# Editing a nanobody against a DUF3788 protein

The target is a DUF3788 domain-containing protein from Eubacteriales, and the sequence used here may be just one domain of it.

Target sequence: MDWQDMFFQDNKPTPEQIKAFINSPLWDNLNNALTSTYDVEPKLEYSKCSMQRGWNVKYKKRGKSLCTLYPQEGSFKALVIVNESNRVEVDLFINTCCDYIKQIYSEIDFFKGSKWLMIQIDNTSVLNDTLELIKFRA

The binder is a nanobody of 118 residues.

Starting design: EVQLVESGGGLVQPGGSLRLSCAASDYTSRLLVMGWYRQAPGKGREFVAAINDGGSTNYADSVKGRFTISRDNSKNTVYLQMNSLRAEDTAVYYCAALLSRDTYKLYWGQGTQVTVSS

Modelled complex:
Amino acid sequence: MDWQDMFFQDNKPTPEQIKAFINSPLWDNLNNALTSTYDVEPKLEYSKCSMQRGWNVKYKKRGKSLCTLYPQEGSFKALVIVNESNRVEVDLFINTCCDYIKQIYSEIDFFKGSKWLMIQIDNTSVLNDTLELIKFRA
Amino acid sequence: EVQLVESGGGLVQPGGSLRLSCAASDYTSRLLVMGWYRQAPGKGREFVAAINDGGSTNYADSVKGRFTISRDNSKNTVYLQMNSLRAEDTAVYYCAALLSRDTYKLYWGQGTQVTVSS
Repeated sequence: MDWQDMFFQDNKPTPEQIKAFINSPLWDNLNNALTSTYDVEPKLEYSKCSMQRGWNVKYKKRGKSLCTLYPQEGSFKALVIVNESNRVEVDLFINTCCDYIKQIYSEIDFFKGSKWLMIQIDNTSVLNDTLELIKFRA
Repeated sequence: EVQLVESGGGLVQPGGSLRLSCAASDYTSRLLVMGWYRQAPGKGREFVAAINDGGSTNYADSVKGRFTISRDNSKNTVYLQMNSLRAEDTAVYYCAALLSRDTYKLYWGQGTQVTVSS
């Protein structure tokens, strides 16, 4: 069952329902890392965008997006924006990341000053690399 | 302010070896990634090799199998062992380090000349 079919705009999921749908310890790991590191709270928002329709979890600090999290059955995706002003720093970091992160980064060109990385969080190596990428936003 | 101090450059014959070193002056900061770039005359700066604080490495295709990057975290030093050197390896080699304090910041060394010539 797709996430957007379980929770319409007028049926906001609870944190427990989100966690149960994702059913991955990586969800708690990422959320705990973000809240403890940046002293921020997640915000649950509904998107009507046809490509990413449904409830998503956003983290912001000082008005800037740290990431946006999209629930999936058994997993989740993280959207992380890389600003072109950090290109040289991020390029060096990416060189030592896992192959999946290198591939995602290489497939997207900078457009209007940023890259929008949609990252599938399926293992600890990807999670750790993603957390470091988010730090460039902070 | 962090300073990167490079050493080990010089003149070497084709097929020879050199070992570059780069020490960071501040060992209290997290050195997330250290690496080497190079710039030949009339060309842009290009990636050579990188190593993160967990020991994971990556190499440019042109140096893979010939160059080895390593790091000693206790000395905040990165090394580049360059074997089987070729004329096309002639360049100024720059150490780079990505440090974490308040935010990530990239630091560069002054560069050291490597010349491969008979």

Both chains are numbered sequentially, with no antibody numbering scheme. The target's site is mostly helical. One stretch runs from Val88 through Leu92 and Phe93 to Asn95 and Thr96, and another presents Glu132, Lys135 and Phe136. The nanobody meets it with all three CDR loops and two framework residues, Tyr37 and Phe47.

Every structure and binding outcome here is computed, and none is measured. Each round edits the best design so far, called the reference, and is compared with it.

## CDR3 and the edge of CDR2

If p.Thr103Val were made, would binding to the target suffer? No, it is predicted to hold steady. In CDR3, Thr103 only grazes the target's Ala138, and the similarly shaped valine has no lasting contact. The binder's Arg101 gains a backbone hydrogen bond to the target's Lys135, with no evident benefit. The starting design remains the reference.

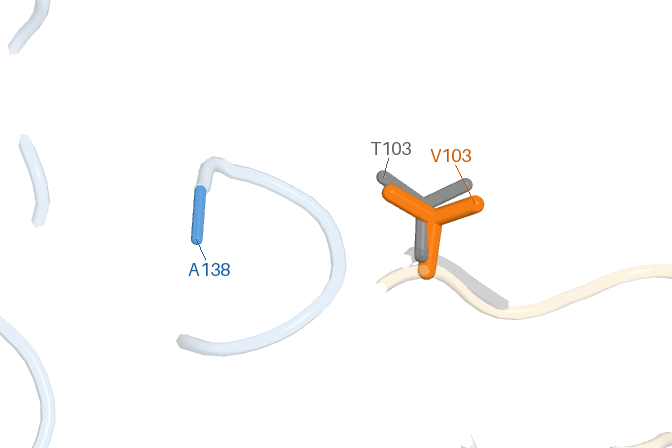
The p.Thr103Val edit near Ala138, with the old side chain in gray, the new one in orange and target residues in blue. Throughout, dashed lines are the polar contacts of just the one model drawn; the description keeps to bonds found in a majority of the models.

Which binds more strongly, the reference or a variant with p.Ser56Arg, p.Arg101Lys, p.Thr103Ser and p.Tyr104Leu? The variant appears far stronger in the predictions, and it becomes the reference. In CDR2, Ser56 hardly reaches the target's Thr96, whereas the longer arginine hydrogen-bonds to its backbone and lies against Thr96, Cys97 and Cys98.

In CDR3, Lys101 makes a backbone hydrogen bond to the target's Lys135, and Ser103 stays peripheral. Leu104 gives up the tyrosine's hydrogen bond to the target's Glu132 but still rests on Lys135 and Phe136. The binder's Ser100 now bonds to Glu132, and its Asp102 gains a backbone hydrogen bond to the target's Tyr38. With all four edits made together, none can claim the credit alone.

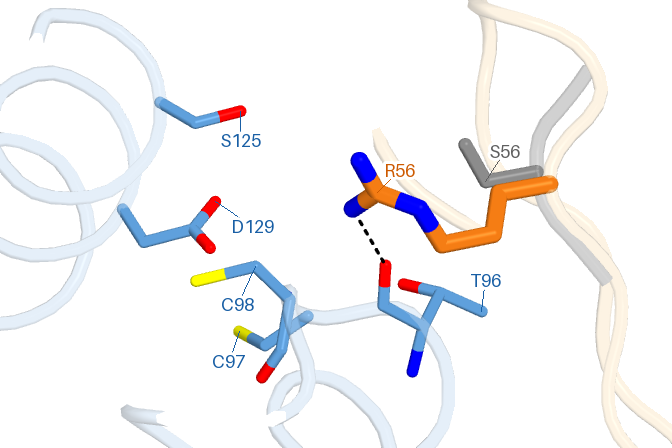
The p.Ser56Arg edit with the target's Thr96, Cys97, Cys98, Ser125 and Asp129.

## The surface around the target's Leu92

What happens to binding if we go with p.Val33Ile? Predicted binding gets much weaker, so valine stays. This CDR1 residue sits against the target's Leu92 and Phe93, and isoleucine keeps those contacts while also reaching Thr96. The contacts alone don't explain the loss, though the extra carbon may crowd a spot that valine already fills.

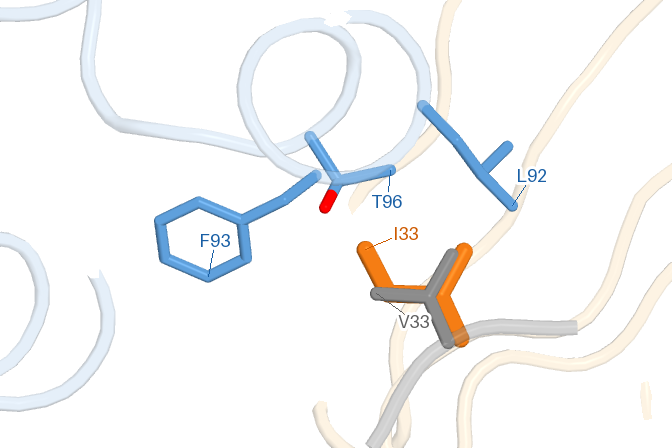
The p.Val33Ile edit with the target's Leu92, Phe93 and Thr96.

Would binding suffer under p.Arg30Lys, p.Ala96Ser, p.Leu104Phe and p.Leu106Phe? Yes, it is predicted to suffer badly, and the set is dropped. In CDR1, Arg30 forms a salt bridge with the target's Glu132, while lysine finds no stable partner despite having the same charge. The binder's Ser96, like the alanine, just brushes the target's Leu92. Both phenylalanines keep the leucines' contacts, and Phe106 adds Leu92.

The binder's Arg56 gains a salt bridge to the target's Asp129, but the CDR3 hydrogen bonds gained in round two disappear. Bulky rings may be displacing the loop, although the lost Arg30 bridge could matter as much.

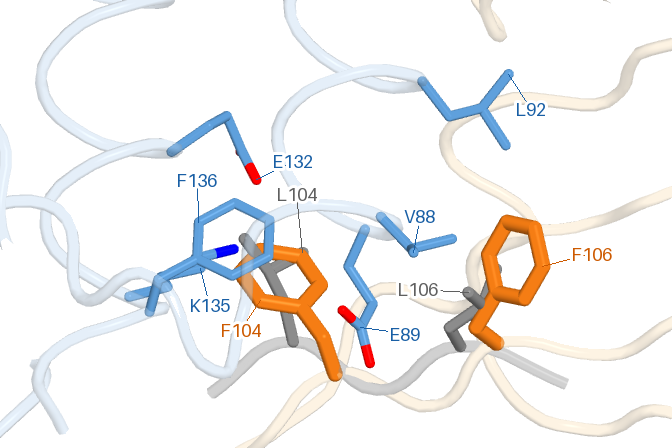
The p.Leu106Phe and p.Leu104Phe edits with the target's Val88, Glu89, Leu92, Glu132, Lys135 and Phe136.

Rank p.Val33Asn, p.Asn58Glu, p.Lys101Gln and p.Leu104Glu together against the reference: which binds more strongly? The reference does, by prediction, and it stays. Asn33 hydrogen-bonds to the target's Leu92 backbone and Thr96 but leaves Phe93. In CDR2, Glu58 trades hydrogen bonding with the target's Asn95 for a salt bridge to its Lys102. Gln101 keeps the backbone bond to Lys135, while Glu104 brings a negative charge close to the target's Glu132.

The binder also loses Tyr37's packing against Leu92, Leu98's against Glu89, and Arg56's hydrogen bond. The new polar contacts seem a poor exchange for that packing.

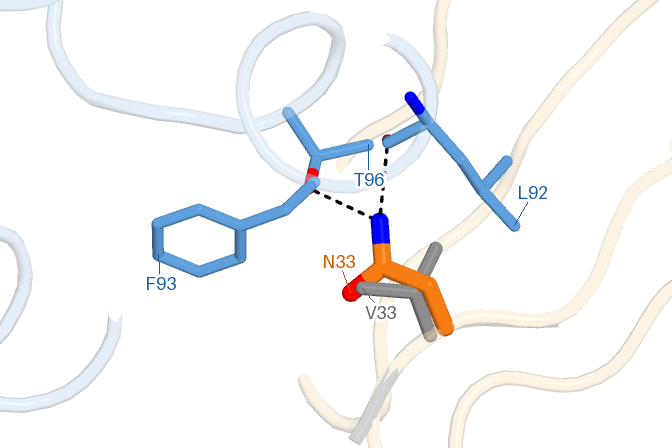
The p.Val33Asn edit with the target's Leu92, Phe93 and Thr96.

What does p.Ala50Gly do to binding? Modelled binding gets weaker, and alanine is kept. Its methyl group in CDR2 lightly touches the target's Leu92, Asn95 and Thr96, while glycine grazes only Thr96. The binder's Asn58 also loses a hydrogen bond to Asn95. The methyl probably fills a small space and helps steady its neighbors.

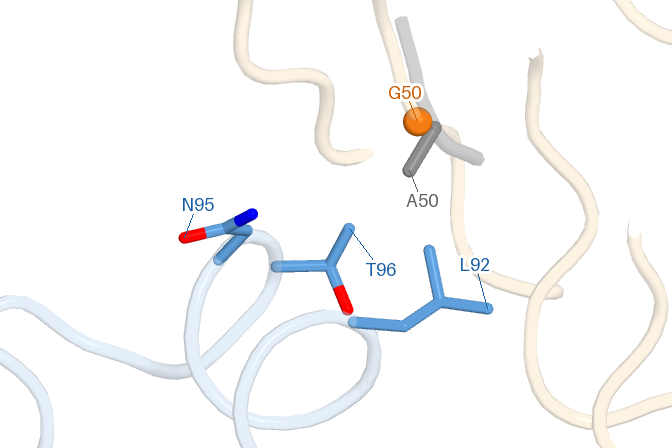
The p.Ala50Gly edit with the target's Leu92, Asn95 and Thr96.

## The rim of the site

Would p.Asp102Val cost the design any binding? No, binding is expected to hold, and the reference is unchanged. This CDR3 position swaps a backbone hydrogen bond to the target's Tyr38 for packing against the same residue. Its negative charge appears dispensable.

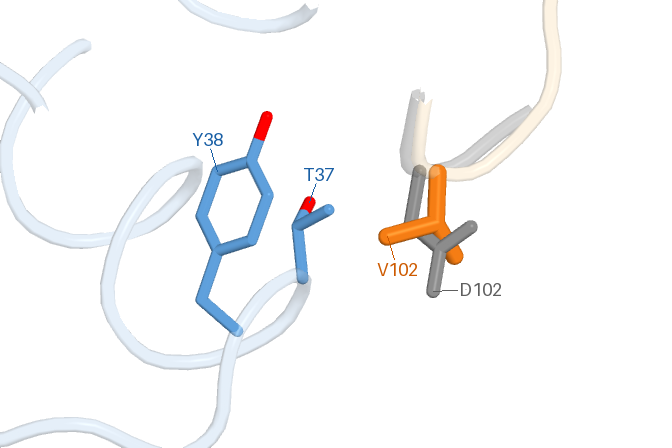
The p.Asp102Val edit with the target's Thr37 and Tyr38.

Which is the stronger binder, p.Arg56Leu or the reference? Neither; they look equivalent in the predictions, so arginine stays. Leucine only skims the target's Thr96, giving up the hydrogen bond and the contacts with Cys97 and Cys98. Elsewhere, the binder's Leu104 gains packing against Glu132, its Leu98 leaves Glu89, and its Arg30 no longer sits near the like charge of Lys135. These shifts may offset the loss, but arginine's contacts seem less important than round two might suggest.

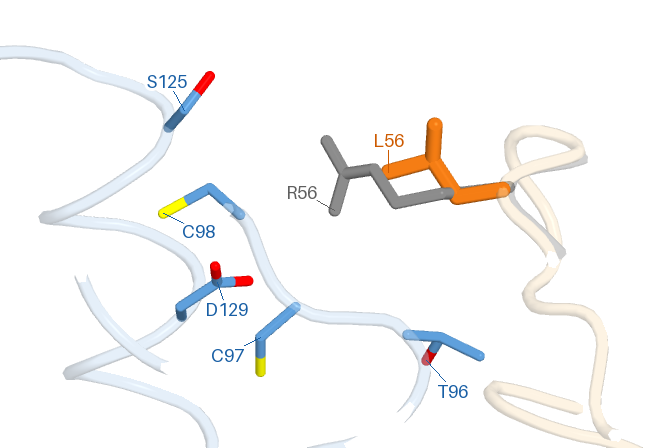
The p.Arg56Leu edit with the target's Thr96, Cys97, Cys98, Ser125 and Asp129.

## CDR2 and CDR3 along the Val88 to Thr96 stretch

What if we go with p.Ala50Asn, p.Arg56Trp, p.Asp102Glu and p.Leu106Tyr? Predicted binding falls sharply, and none of them is kept. The variant has no reliably modelled position on the target, so its contacts can't be read. Larger side chains replace both Ala50 and Leu106, on either side of the target's Leu92, which makes crowding a plausible but unproven cause.

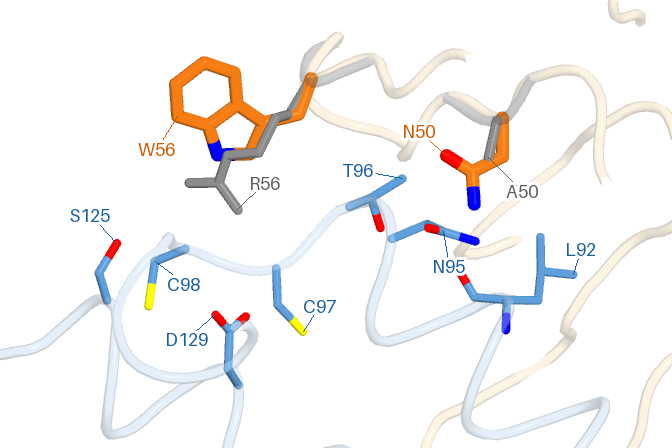
The p.Arg56Trp and p.Ala50Asn edits laid onto the reference's pose, with target residues including Leu92, Asn95, Thr96 and Cys98.

If p.Leu106Val were made, would binding suffer? Yes, the prediction is that it would, so leucine remains. Valine keeps this CDR3 position's packing against the target's Val88 and Glu89, and adds Leu92. Across the site, however, the binder's Arg30 loses its salt bridge, and Ser100 loses its hydrogen bonds to Glu132 and Lys135. The shorter side chain may let the nanobody settle differently, at the expense of those distant bonds.

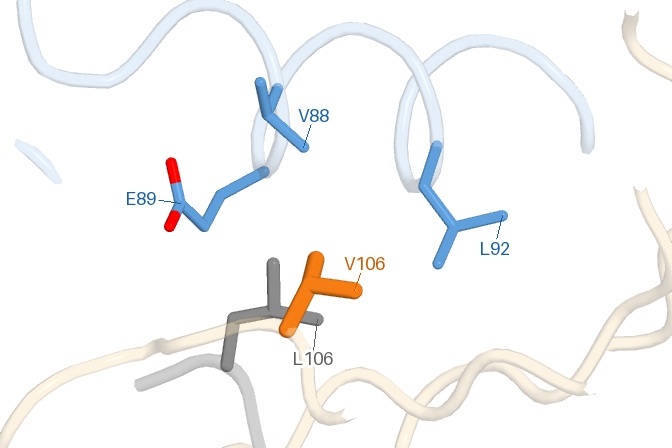
The p.Leu106Val edit with the target's Val88, Glu89 and Leu92.

How does p.Ala50Glu rank against the reference? The reference is predicted to bind far more strongly and is retained. No dependable pose emerges for the variant. Alanine sits beside the target's Leu92, Asn95 and Thr96, where a long, charged side chain would probably lack both room and a partner. Taken with the glycine result, this suggests a space about the size of a methyl group.

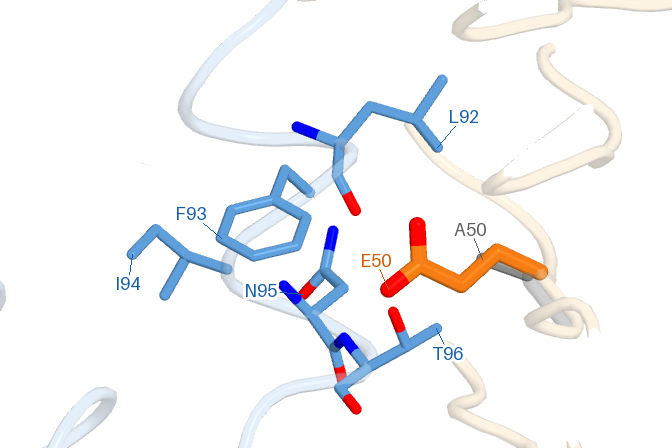
The p.Ala50Glu edit laid onto the reference's pose, with the target's Leu92 through Thr96.

## The target's Glu132 and Lys135, and the border by Thr96

What happens to binding with p.Ser100Arg? It is predicted to weaken, so serine stays. The small hydroxyl in CDR3 hydrogen-bonds to both the target's Glu132 and its Lys135. Arginine forms a salt bridge with the first but brings positive charge near the second. The binder's Arg30 loses its own bridge to Glu132, and Lys101 loses its backbone bond, though Arg56 gains a bridge to Asp129. The new arginine seems to compete for a partner that is already taken.

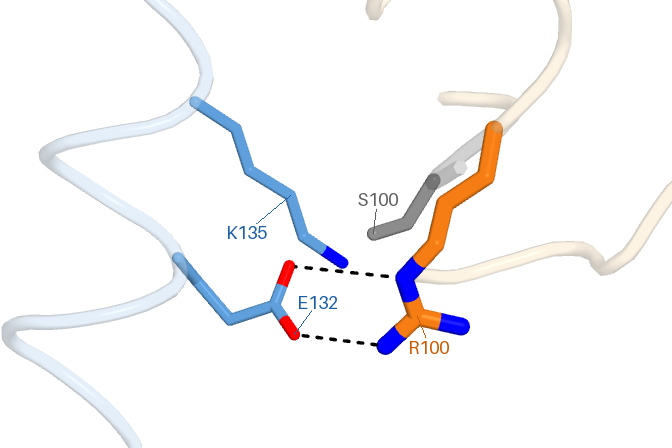
The p.Ser100Arg edit with the target's Glu132 and Lys135.

Would binding suffer from p.Ile51Ser? No, computed binding stays about level, and the reference stands. Either residue at this CDR2 position makes only glancing contact with the target's Thr96. The salt bridge between the binder's Arg56 and the target's Asp129 appears again, still without a net gain.

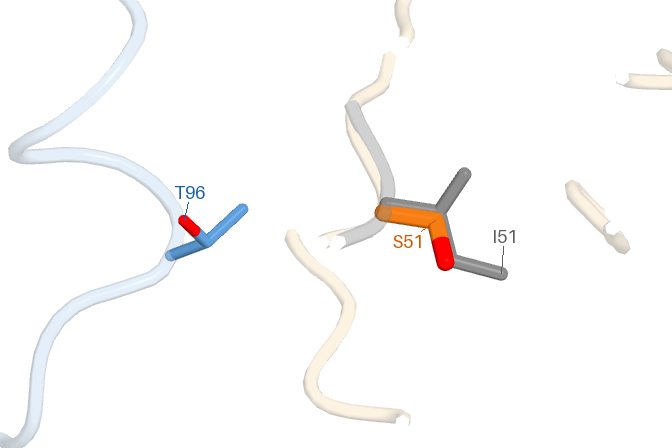
The p.Ile51Ser edit beside the target's Thr96.

Which binds more strongly, the reference or a variant with p.Arg56His, p.Ala96Ile, p.Ser100Glu and p.Asp102Glu? The reference is predicted to lead by a wide margin, so it stays. His56 scarcely reaches the target's Thr96, and Glu102 has no persistent contact. The binder's Ile96 presses against the target's Leu92, while Tyr37 loses its contact there.

Glu100 mirrors the arginine's problem: it forms a salt bridge with the target's Lys135 but sits near the like charge of Glu132. The binder's Lys101 again loses its backbone bond. Either charge at position 100 may conflict with one member of this pair, although this round doesn't isolate that effect.

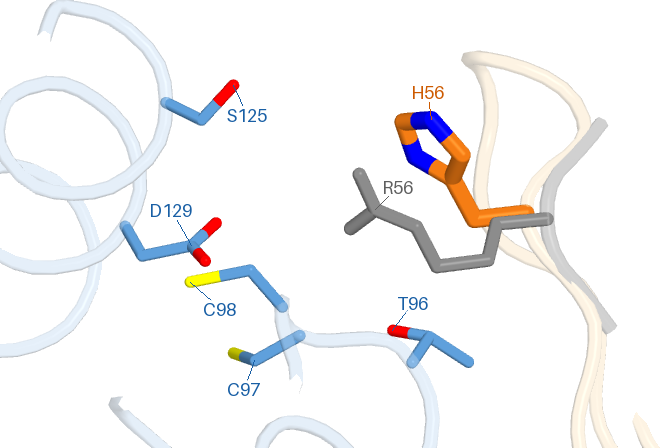
The p.Arg56His edit with the target's Thr96, Cys97, Cys98, Ser125 and Asp129.

## CDR3 and the neighboring loops

What happens if we go with p.Leu104Ile? Predicted binding improves, and this variant becomes the reference. Isoleucine keeps leucine's packing against the target's Lys135 and Phe136 and extends it to Glu132. The two side chains are the same size, but isoleucine branches closer to the backbone, which may fit this surface better. The added contact is probably not the whole story, since leucine makes it in round eight without an overall gain.

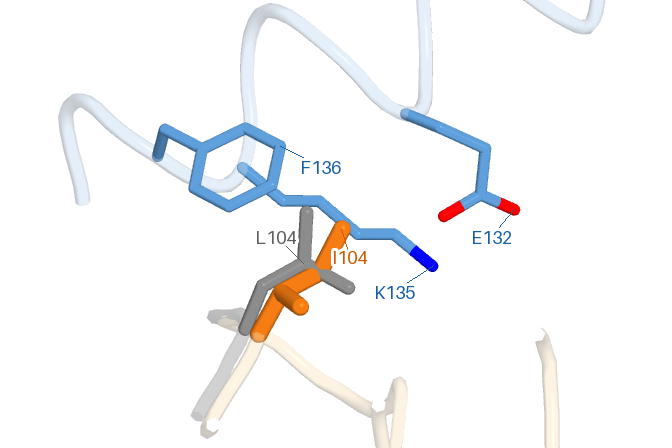
The p.Leu104Ile edit with the target's Glu132, Lys135 and Phe136.

Would binding suffer with p.Leu98Phe, p.Ser100Arg, p.Asp102Tyr and p.Ile104Val? Yes, a steep decline is predicted, and the set is discarded. The complex can't be modelled with confidence. In the reference, the binder's Leu98 fits against the target's Glu89, Leu92 and Phe93, where a ring might be too bulky. Valine shortens the side chain facing Phe136, and p.Ser100Arg is already unfavorable alone, so the blame can't be apportioned.

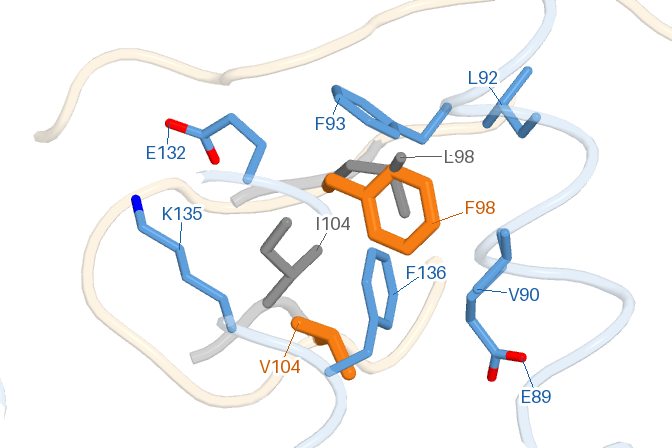
The p.Leu98Phe and p.Ile104Val edits with target residues including Glu89, Leu92, Phe93, Glu132, Lys135 and Phe136.

How do p.Val33Thr, p.Arg56Lys, p.Ser103Val and p.Leu106Gln together compare with the reference? The reference is expected to bind much more strongly and remains in place. Again there is no trustworthy pose from which to read contacts. Positions 56 and 103 tolerate single changes in earlier rounds, so suspicion falls on 33 and 106, where polar groups replace hydrocarbon that faces the target's Leu92, Phe93 and Val88.

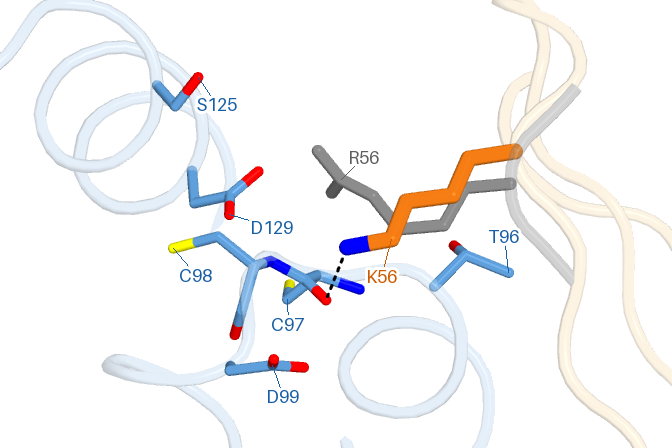
The p.Arg56Lys edit with target residues including Thr96, Cys97, Cys98 and Asp129.

What does p.Asp102Glu do on its own? Very little; predicted binding is roughly unchanged, and aspartate stays. Glutamate keeps the hydrogen bond to the target's Tyr38, as makes sense for a bond made through the backbone. This edit is therefore unlikely to be the main cause of the losses in rounds nine and fourteen.

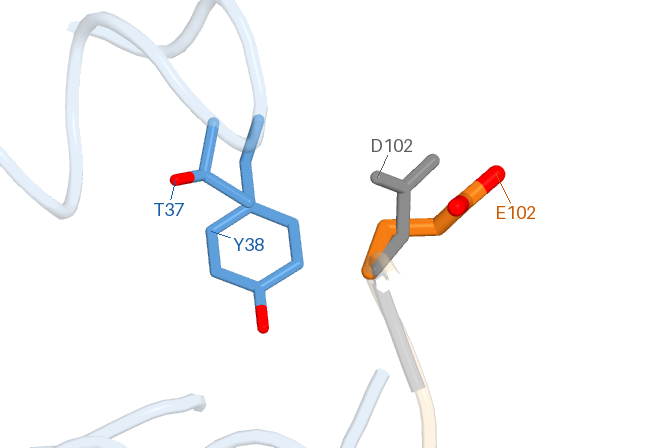
The p.Asp102Glu edit with the target's Thr37 and Tyr38.

## What the target wants

The best design carries p.Ser56Arg, p.Arg101Lys, p.Thr103Ser and p.Tyr104Ile relative to the start. It is predicted to bind far better than the starting nanobody, and its interface is modelled with confidence.

Final design: EVQLVESGGGLVQPGGSLRLSCAASDYTSRLLVMGWYRQAPGKGREFVAAINDGGRTNYADSVKGRFTISRDNSKNTVYLQMNSLRAEDTAVYYCAALLSKDSIKLYWGQGTQVTVSS

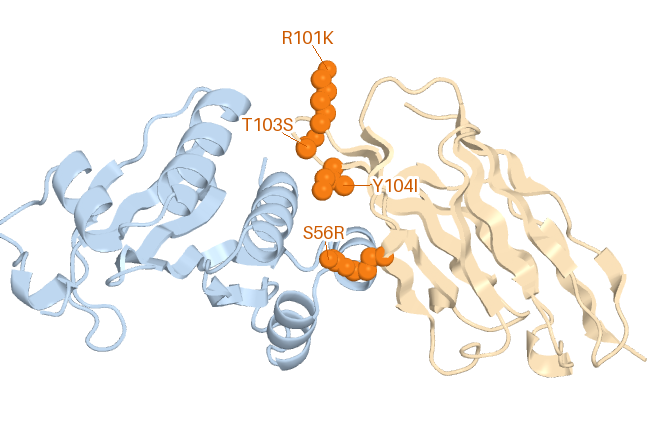
The whole final complex, with the target in pale blue, the binder in pale orange and side chains that differ from the start as orange spheres.

The predictions favor closely fitted nonpolar side chains over the target's Val88, Leu92 and Phe93. Single edits support the binder's Val33, Ala50 and Leu106, while Leu32, Tyr37 and Leu98 supply further packing. At binder position 104, isoleucine is preferred to leucine against the target's Lys135 and Phe136.

For the target's Glu132 and Lys135, the models favor a small, neutral hydrogen bonder, Ser100, alongside the Arg30 salt bridge. Every variant seen to lose that bridge fares worse. The binder's Phe47, Asn52 and Asn58 cover the target's Asn95 and Thr96, though none is tested alone. Binder positions 51, 56, 102 and 103 look more forgiving.

The predictions argue against extra bulk at binder position 33, resizing Ala50, shortening Leu106 or putting a charge at 100. New salt bridges and added contacts are not enough in themselves, and the favored designs preserve the snug packing and the polar bonds together.